# Side-chain requirements of a minibinder against a Deinococcus response regulator

A helical tyrosine, with an aspartate and an arginine nearby, is the most distinctive residue of this site on a Deinococcus response regulator. The sequence shown may represent a single domain of the protein.

Target: MKHRPMQLLMVDDNSEDVELFQRLFEEIAPEIEFSSATSAAQVLTLIGAGNRRLPDLILLDLKMPATDGHDLLAYLKARPELKPLPVVILSASDHEDDVFRAYHGLASAYLIKPTTHQGCRAMVETLHGFWQHVSFPHIRN

Starting 68-residue minibinder: QYLAAEYDGDVKRSVVDGLAYLILKKMGVKFTDKQLDDAMKEVVGDDEDKEVKESDVEKVVEKVIKNN

This is the structural model for those sequences.
């Protein structure tokens, strides 16, 4: 009997960061279906496709030039059908206001991007181990 | 691109709603959820399953601003 693979969506317009995390997840947690979007518009198109399952979790960067990640978080949490979808911030910003605002906006967690490859690897290993014990909402939309 | 349906000209109503929301926030326009919902109904109707034009985003944004 096969269980459904976890579907992870990383939202980040920095292609180097996306490529790094994609490679790390493919190596460490190959059972996770990793997808990416470089803009809020791309996210909205993916979740609005109708016949697609929503991702189980979104990793969201706050600092995207075209779209404030806080605004995207607020939009997702303002729509009842999307509100249960976990959103975890993954951002280079460690500014106290960004952290507070994200949690007030109902982020599930705030992860600060490591500045080294080994730090990023350690983070992915930790997330992989943690998520194996997590039950996701599995909201069929 | 994965979203070939986007290139076929039509998008879901929720995409227009979300894009209009984000554009209005980027512009610094203050608006309520009701104002956006009303503008959506006027421009694209209230049929949640009906596909609409991506160009409708601009019309929704303009409607919210005009009524603000």
């Amino acid at each position: 009997m096969k269980h459904r693979p976890m579907q992870l969506l990383m939202v980040d317009d920095n292609s180097e960061d996306v490529e790094l995390f994609q490679r790390l997840f493919e190596e460490i947690a190959p059972e996770i279906e990793f997808s990416s979007a470089t803009s809020a518009a791309q996210v909205l198109t993916l979740i609005g496709a109708g016949n697609r399952r929503l991702p189980d979790l979104i990793l969201l960067d706050l600092k995207m030039p075209a779209t404030d990640g806080h605004d995207l978080l607020a939009y997702l949490k303002a729509r009842p059908e999307l509100k249960p979808l976990p959103v975890v911030i993954l951002s280079a910003s460690d500014h106290e206001d960004d952290v507070f605002r994200a949690y007030h906006g109902l982020a599930s967690a705030y992860l600060i991007k490591p500045t080294t490859h080994q730090g990023c690897r350690a983070m992915v290993e930790t997330l992989h181990g943690f998520w194996q014990h997590v039950s996701f909402p599995h909201i069929r939309n | 691109q994965y979203l070939a349906a986007e290139y076929d000209g039509d998008v879901k109503r929720s995409v227009v709603d979300g894009l209009a929301y984000l554009i209005l926030k980027k512009m610094g326009v203050k608006f309520t959820d009701k104002q956006l919902d009303d503008a959506m109904k006027e421009v694209v109707g209230d049929d949640e399953d009906k596909e609409v034009k991506e160009s409708d985003v601009e019309k929704v944004v303009e409607k919210v601003i005009k009524n603000n």

All structures and effects on binding are computed, not measured. Initially, the binder's second helix lies across the site. Its Ser14, Asp17 and Gly18 hydrogen-bond to target Tyr75, while Leu19, Tyr21, Leu22 and Lys25 provide packing. Each trial makes a replacement in the binder and is compared with the running best.

## 1. Lys25→Arg

With Lys25→Arg, the modelled interaction gets stronger. The lysine, in helix 2, only packs against target Asp71, whereas arginine adds a salt bridge, probably because its broad guanidinium group meets the carboxylate more readily. Binder Asp33 also pairs with target Arg79, and binder Val15 and Tyr21 gain packing. This design becomes the running best.

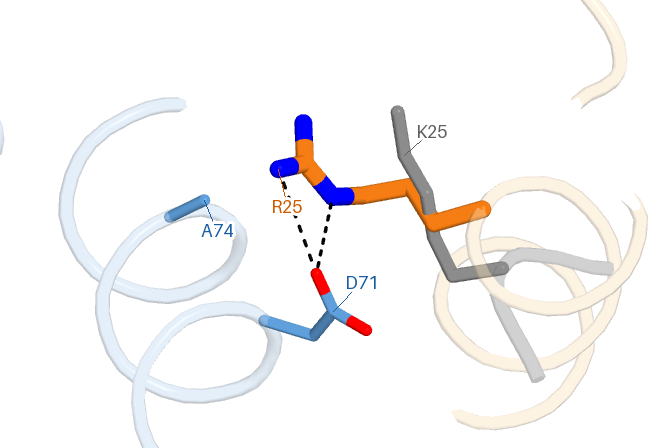
Lys25→Arg beside target Asp71 and Ala74, with the old side chain gray, the new one orange and target residues blue. The close-ups each come from a single predicted structure, whose polar contacts are dashed; only those that persist from model to model count as bonds in the text.

## 2. Asp17→Ser

Predicted affinity falls sharply with Asp17→Ser. From helix 2, the aspartate hydrogen-bonds to target Tyr75 and forms a salt bridge with Arg79. Serine is shorter and uncharged, so it presumably cannot serve both partners, and the variant has no reliable bound pose.

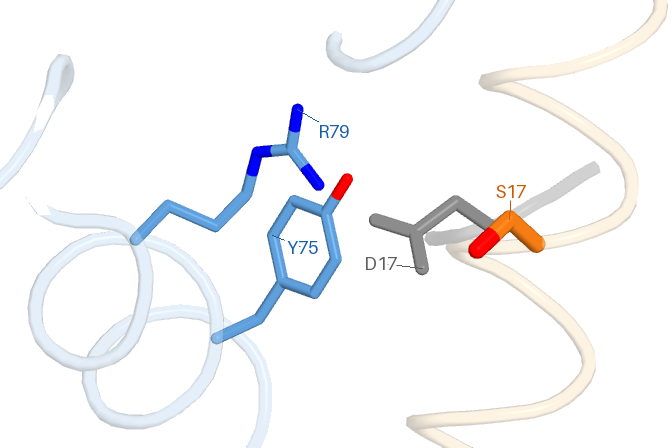
Asp17→Ser with target Tyr75 and Arg79.

## 3. Tyr21→Lys

Tyr21→Lys is predicted to be severely damaging. The helix 2 tyrosine rests on target Ala74, Tyr75 and Ala78. With lysine, the binder cannot be placed with confidence, suggesting that a flexible, charged chain is a poor cover for this largely nonpolar patch.

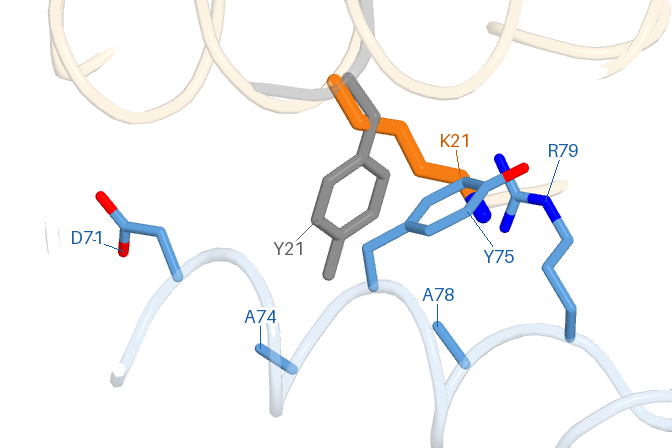
Tyr21→Lys, laid onto the earlier design's pose, with target Asp71, Ala74, Tyr75, Ala78 and Arg79.

## 4. Asp17→Trp

Asp17→Trp is expected to reduce affinity greatly. The indole packs against target Tyr75 and Arg79, but the aspartate's hydrogen bond and salt bridge vanish, as does binder Asp33's pairing with Arg79. Bulk apparently cannot substitute for these polar interactions.

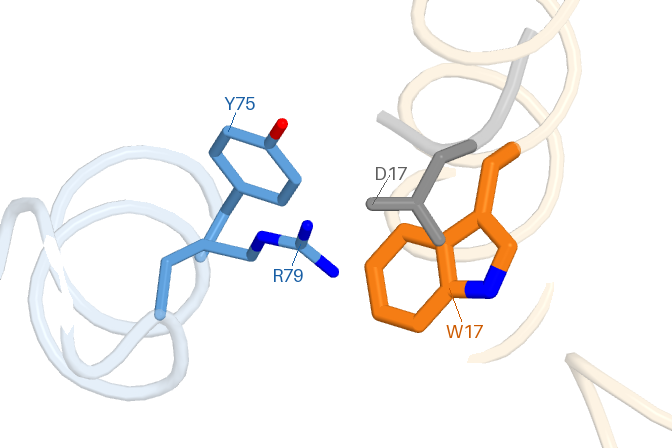
Asp17→Trp with target Tyr75 and Arg79.

## 5. Lys26→Phe

Predicted affinity is far lower with Lys26→Phe, and no dependable complex emerges. The helix 2 lysine merely grazes Ala66 in a target loop, so its contacts do not explain a loss of this size.

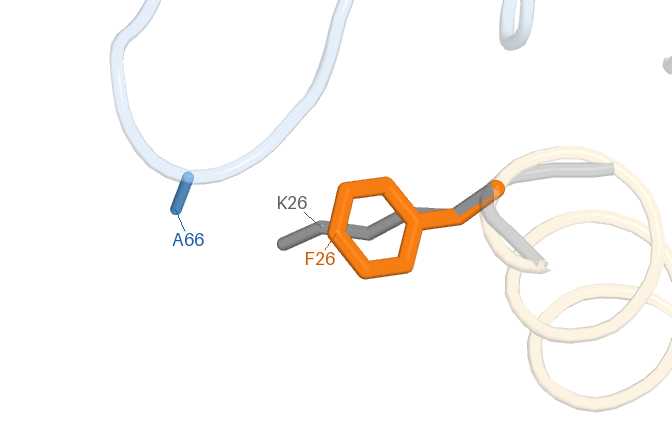
Lys26→Phe, laid onto the earlier design's pose, near target Ala66.

## 6. Arg25→Val

Arg25→Val weakens the modelled interaction. Valine still packs against target Asp71 but cannot form a salt bridge, and the packing that binder Val15 and Tyr21 gained in trial 1 disappears. Together with the lysine result, this suggests that the charge pairing matters more than simple contact.

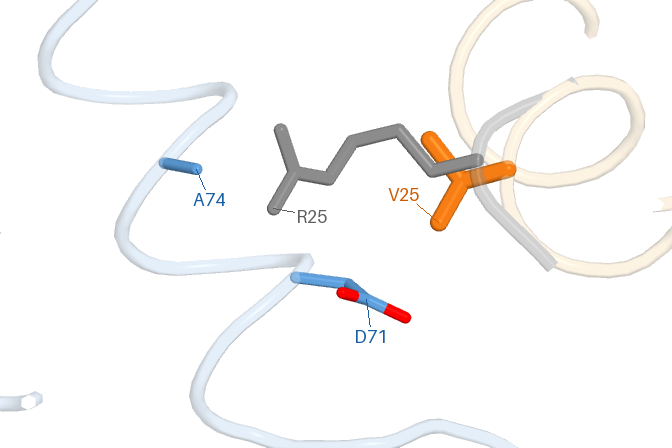
Arg25→Val with target Asp71 and Ala74.

## 7. Leu36→Phe

Leu36→Phe is predicted to be tolerated, with essentially unchanged affinity. Either side chain at this helix 3 position only brushes target Arg79. Contacts elsewhere are both gained and lost, to no net benefit, and the running best keeps its leucine.

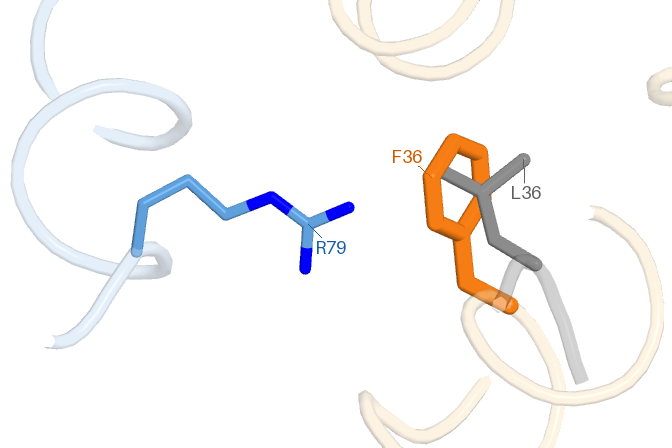
Leu36→Phe near target Arg79.

## 8. Leu19→Lys

Predicted affinity falls with Leu19→Lys. The helix 2 leucine packs against target Ala41 and Leu44, while lysine retains only Ala41. The likely cost is the lost hydrophobic contact between the leucines, along with a charge placed beside a nonpolar surface.

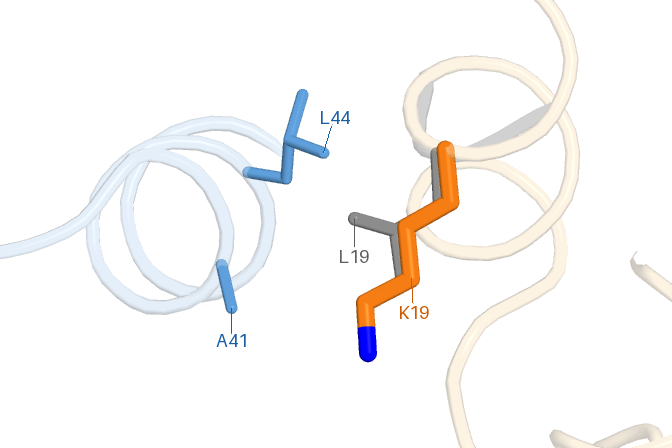
Leu19→Lys with target Ala41 and Leu44.

## 9. Tyr21→Phe

Tyr21→Phe is expected to enhance affinity. The ring still covers target Ala74, Tyr75 and Ala78, so the hydroxyl seems dispensable, and the benefit may come from adjustments nearby. Binder Ser14 gains a hydrogen bond to the target's Leu44 backbone, and Asp17 gains packing on Tyr75. Binder Asp37 takes over from Asp33 in pairing with target Arg79, while binder Leu19 loses target Ala41. Phe21 joins Arg25 in the running best.

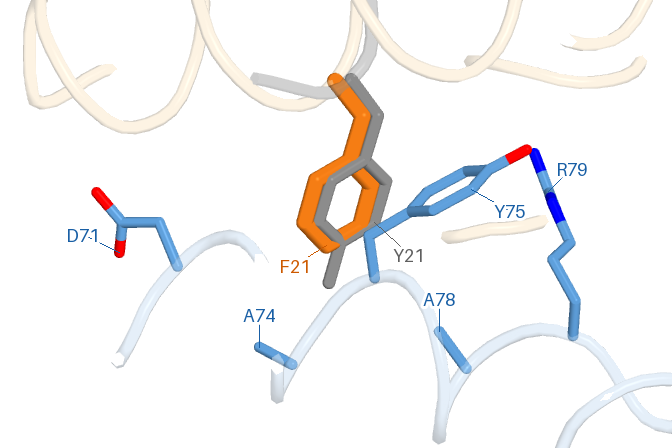
Tyr21→Phe with target Asp71, Ala74, Tyr75, Ala78 and Arg79.

## 10. Asp17→Lys

The modelled interaction gets much weaker with Asp17→Lys. Unlike the aspartate, lysine holds no stable contact with the target, plausibly because Arg79 repels it. The binder shifts, and although it gains some contacts elsewhere, its Ser14, Val15 and Phe21 lose theirs with target Leu44, Thr45 and Ala78, respectively.

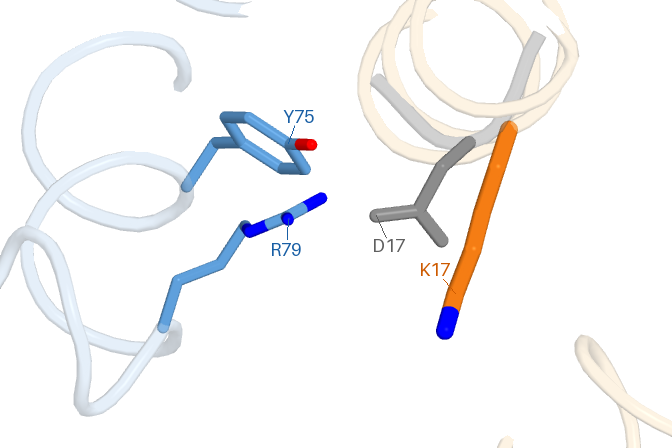
Asp17→Lys with target Tyr75 and Arg79.

## 11. Gly18→Thr

Gly18→Thr lowers predicted affinity steeply. In the running best, this helix 2 glycine makes only faint contact with target Leu44 and Tyr75. The threonine variant finds no convincing pose, perhaps because a β-branched side chain prevents the helix from approaching so closely.

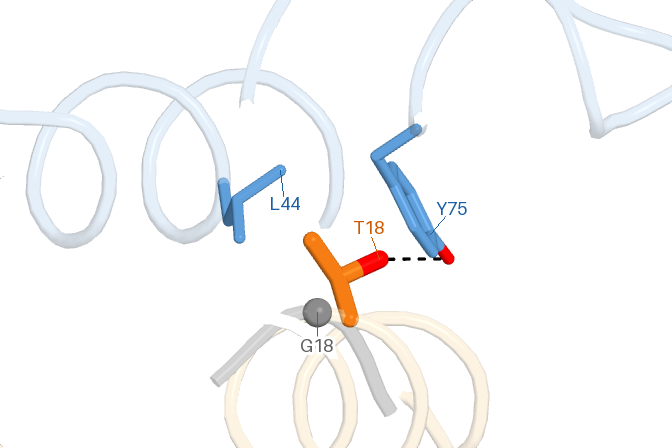
Gly18→Thr with target Leu44 and Tyr75.

## 12. Leu22→Tyr

Leu22→Tyr is predicted to be highly damaging. Leucine packs from helix 2 against target Asp71, but with tyrosine the binder's placement becomes uncertain. The longer, rigid ring may not fit the space that leucine occupies.

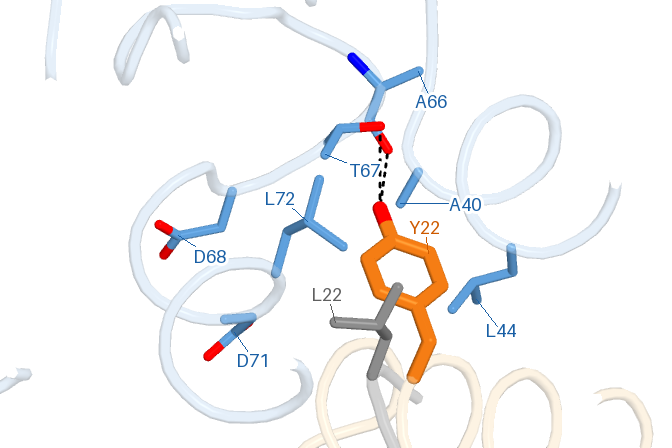
Leu22→Tyr among target Ala40, Leu44, Ala66, Thr67, Asp68, Asp71 and Leu72.

## 13. Asp17→Glu

With Asp17→Glu, predicted affinity is much lower. Glutamate preserves the salt bridge to target Arg79 but loses both the hydrogen bond and the packing with Tyr75. Binder Lys12, Ser14 and Val15 also lose contacts. Charge alone thus seems insufficient: aspartate's shorter reach probably lets it engage both partners.

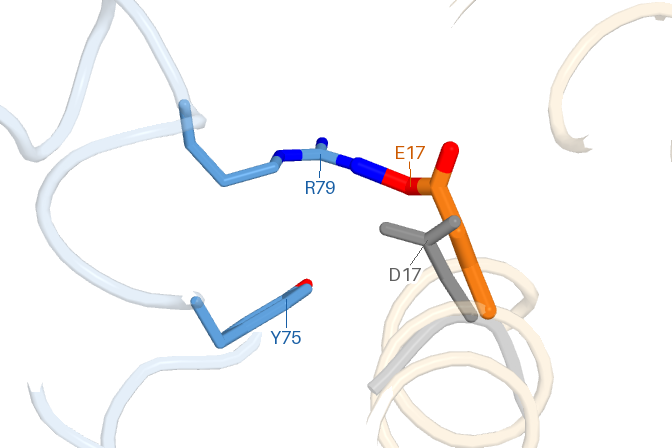
Asp17→Glu with target Tyr75 and Arg79.

## 14. Phe21→Val

Phe21→Val causes a large fall in predicted affinity and leaves no credible bound arrangement. Valine is hydrophobic but probably too small to span target Ala74, Tyr75 and Ala78 as the ring does.

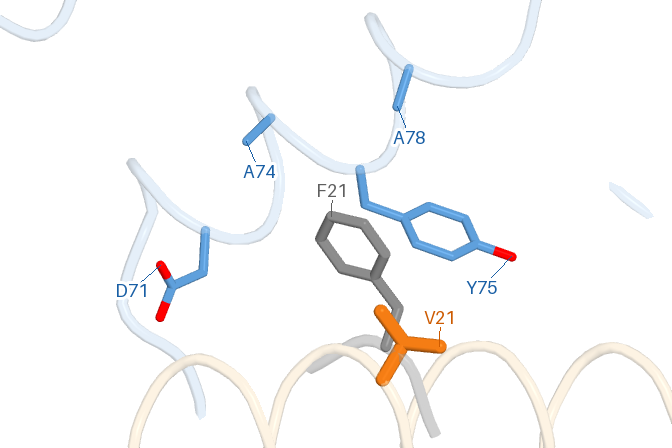
Phe21→Val with target Asp71, Ala74, Tyr75 and Ala78.

## 15. Phe21→His

Phe21→His is expected to reduce affinity drastically, and the pose is unresolved. Histidine is aromatic, but smaller and more polar than phenylalanine or tyrosine. The target patch formed by Ala74, Tyr75 and Ala78 appears to prefer a larger, more hydrophobic ring.

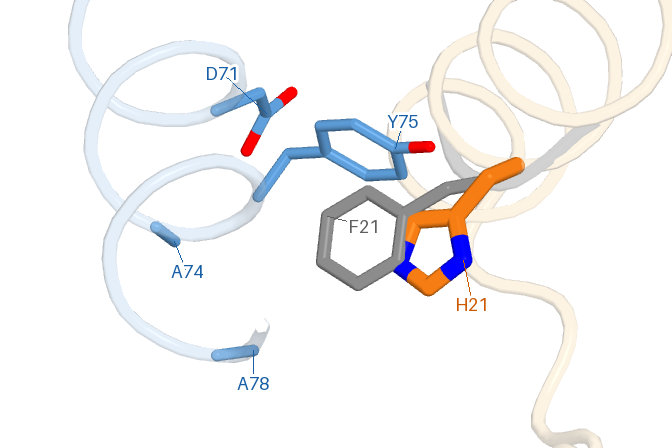
Phe21→His with target Asp71, Ala74, Tyr75 and Ala78.

## 16. Asp33→Met

Asp33→Met is predicted to be advantageous. Having lost its salt bridge in trial 9, this helix 3 aspartate hardly reaches target Ala78 and Arg79. Methionine packs against both, its flexible nonpolar chain presumably suiting the alanine methyl and the arginine's aliphatic stem. Other contacts are unchanged, and Met33 enters the running best.

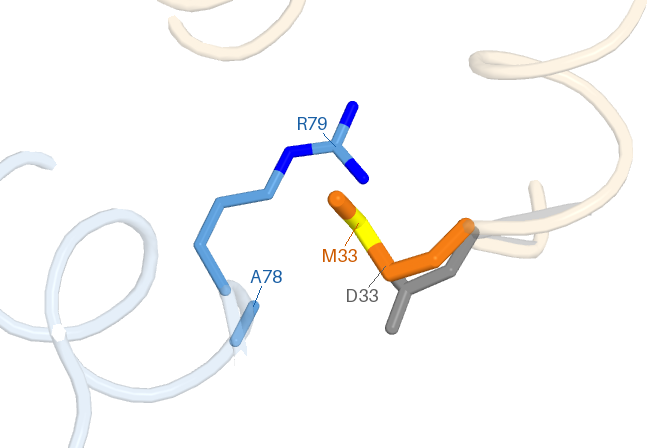
Asp33→Met with target Ala78 and Arg79.

## 17. Phe21→Val

Made alongside Met33, Phe21→Val lowers predicted affinity, though less severely than in trial 14. The binder now keeps a pose, with valine packing on target Tyr75 but missing Ala74 and Ala78. Met33 may steady the complex enough to soften the loss of the ring. The running best retains Phe21.

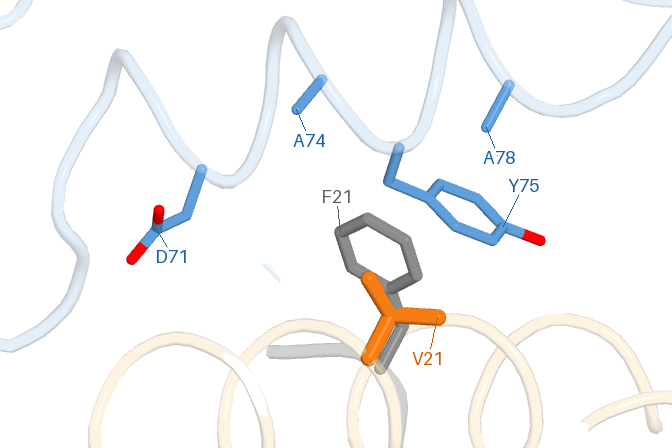
Phe21→Val in the Met33 design, with target Asp71, Ala74, Tyr75 and Ala78.

## What the target wants from a binder

The best design overall carries Tyr21→Phe + Lys25→Arg + Asp33→Met. Its predicted affinity is far higher than that of the starting design, and its interface is modelled with confidence.

Final sequence: QYLAAEYDGDVKRSVVDGLAFLILRKMGVKFTMKQLDDAMKEVVGDDEDKEVKESDVEKVVEKVIKNN

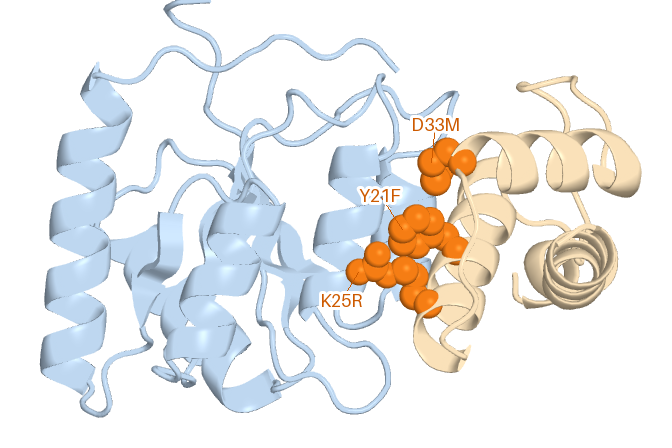
The final complex, with the target pale blue, the binder pale orange and side chains that differ from the start as orange spheres.

The predictions favor an interface centered on target Tyr75. Binder position 17 needs aspartate, which engages both Tyr75 and Arg79. Position 21 needs a large aromatic ring over target Ala74, Tyr75 and Ala78, with phenylalanine preferred to tyrosine. Arginine at 25 pairs with target Asp71, and methionine at 33 extends the packing to target Ala78 and Arg79.

Around these, the models favor keeping glycine at 18, leucine at 19 against target Leu44, and leucine at 22 against target Thr67 and Asp71. Binder Lys12, Ser14, Val15 and Asp37 add contacts but remain untested, while position 36 accepts leucine or phenylalanine.

The predictions argue against changing the length or charge of Asp17, placing small or charged residues or histidine at 21, and adding bulk at 18 or 22. They also disfavor lysine at 19, valine at 25 and, for reasons the contacts leave open, phenylalanine at 26.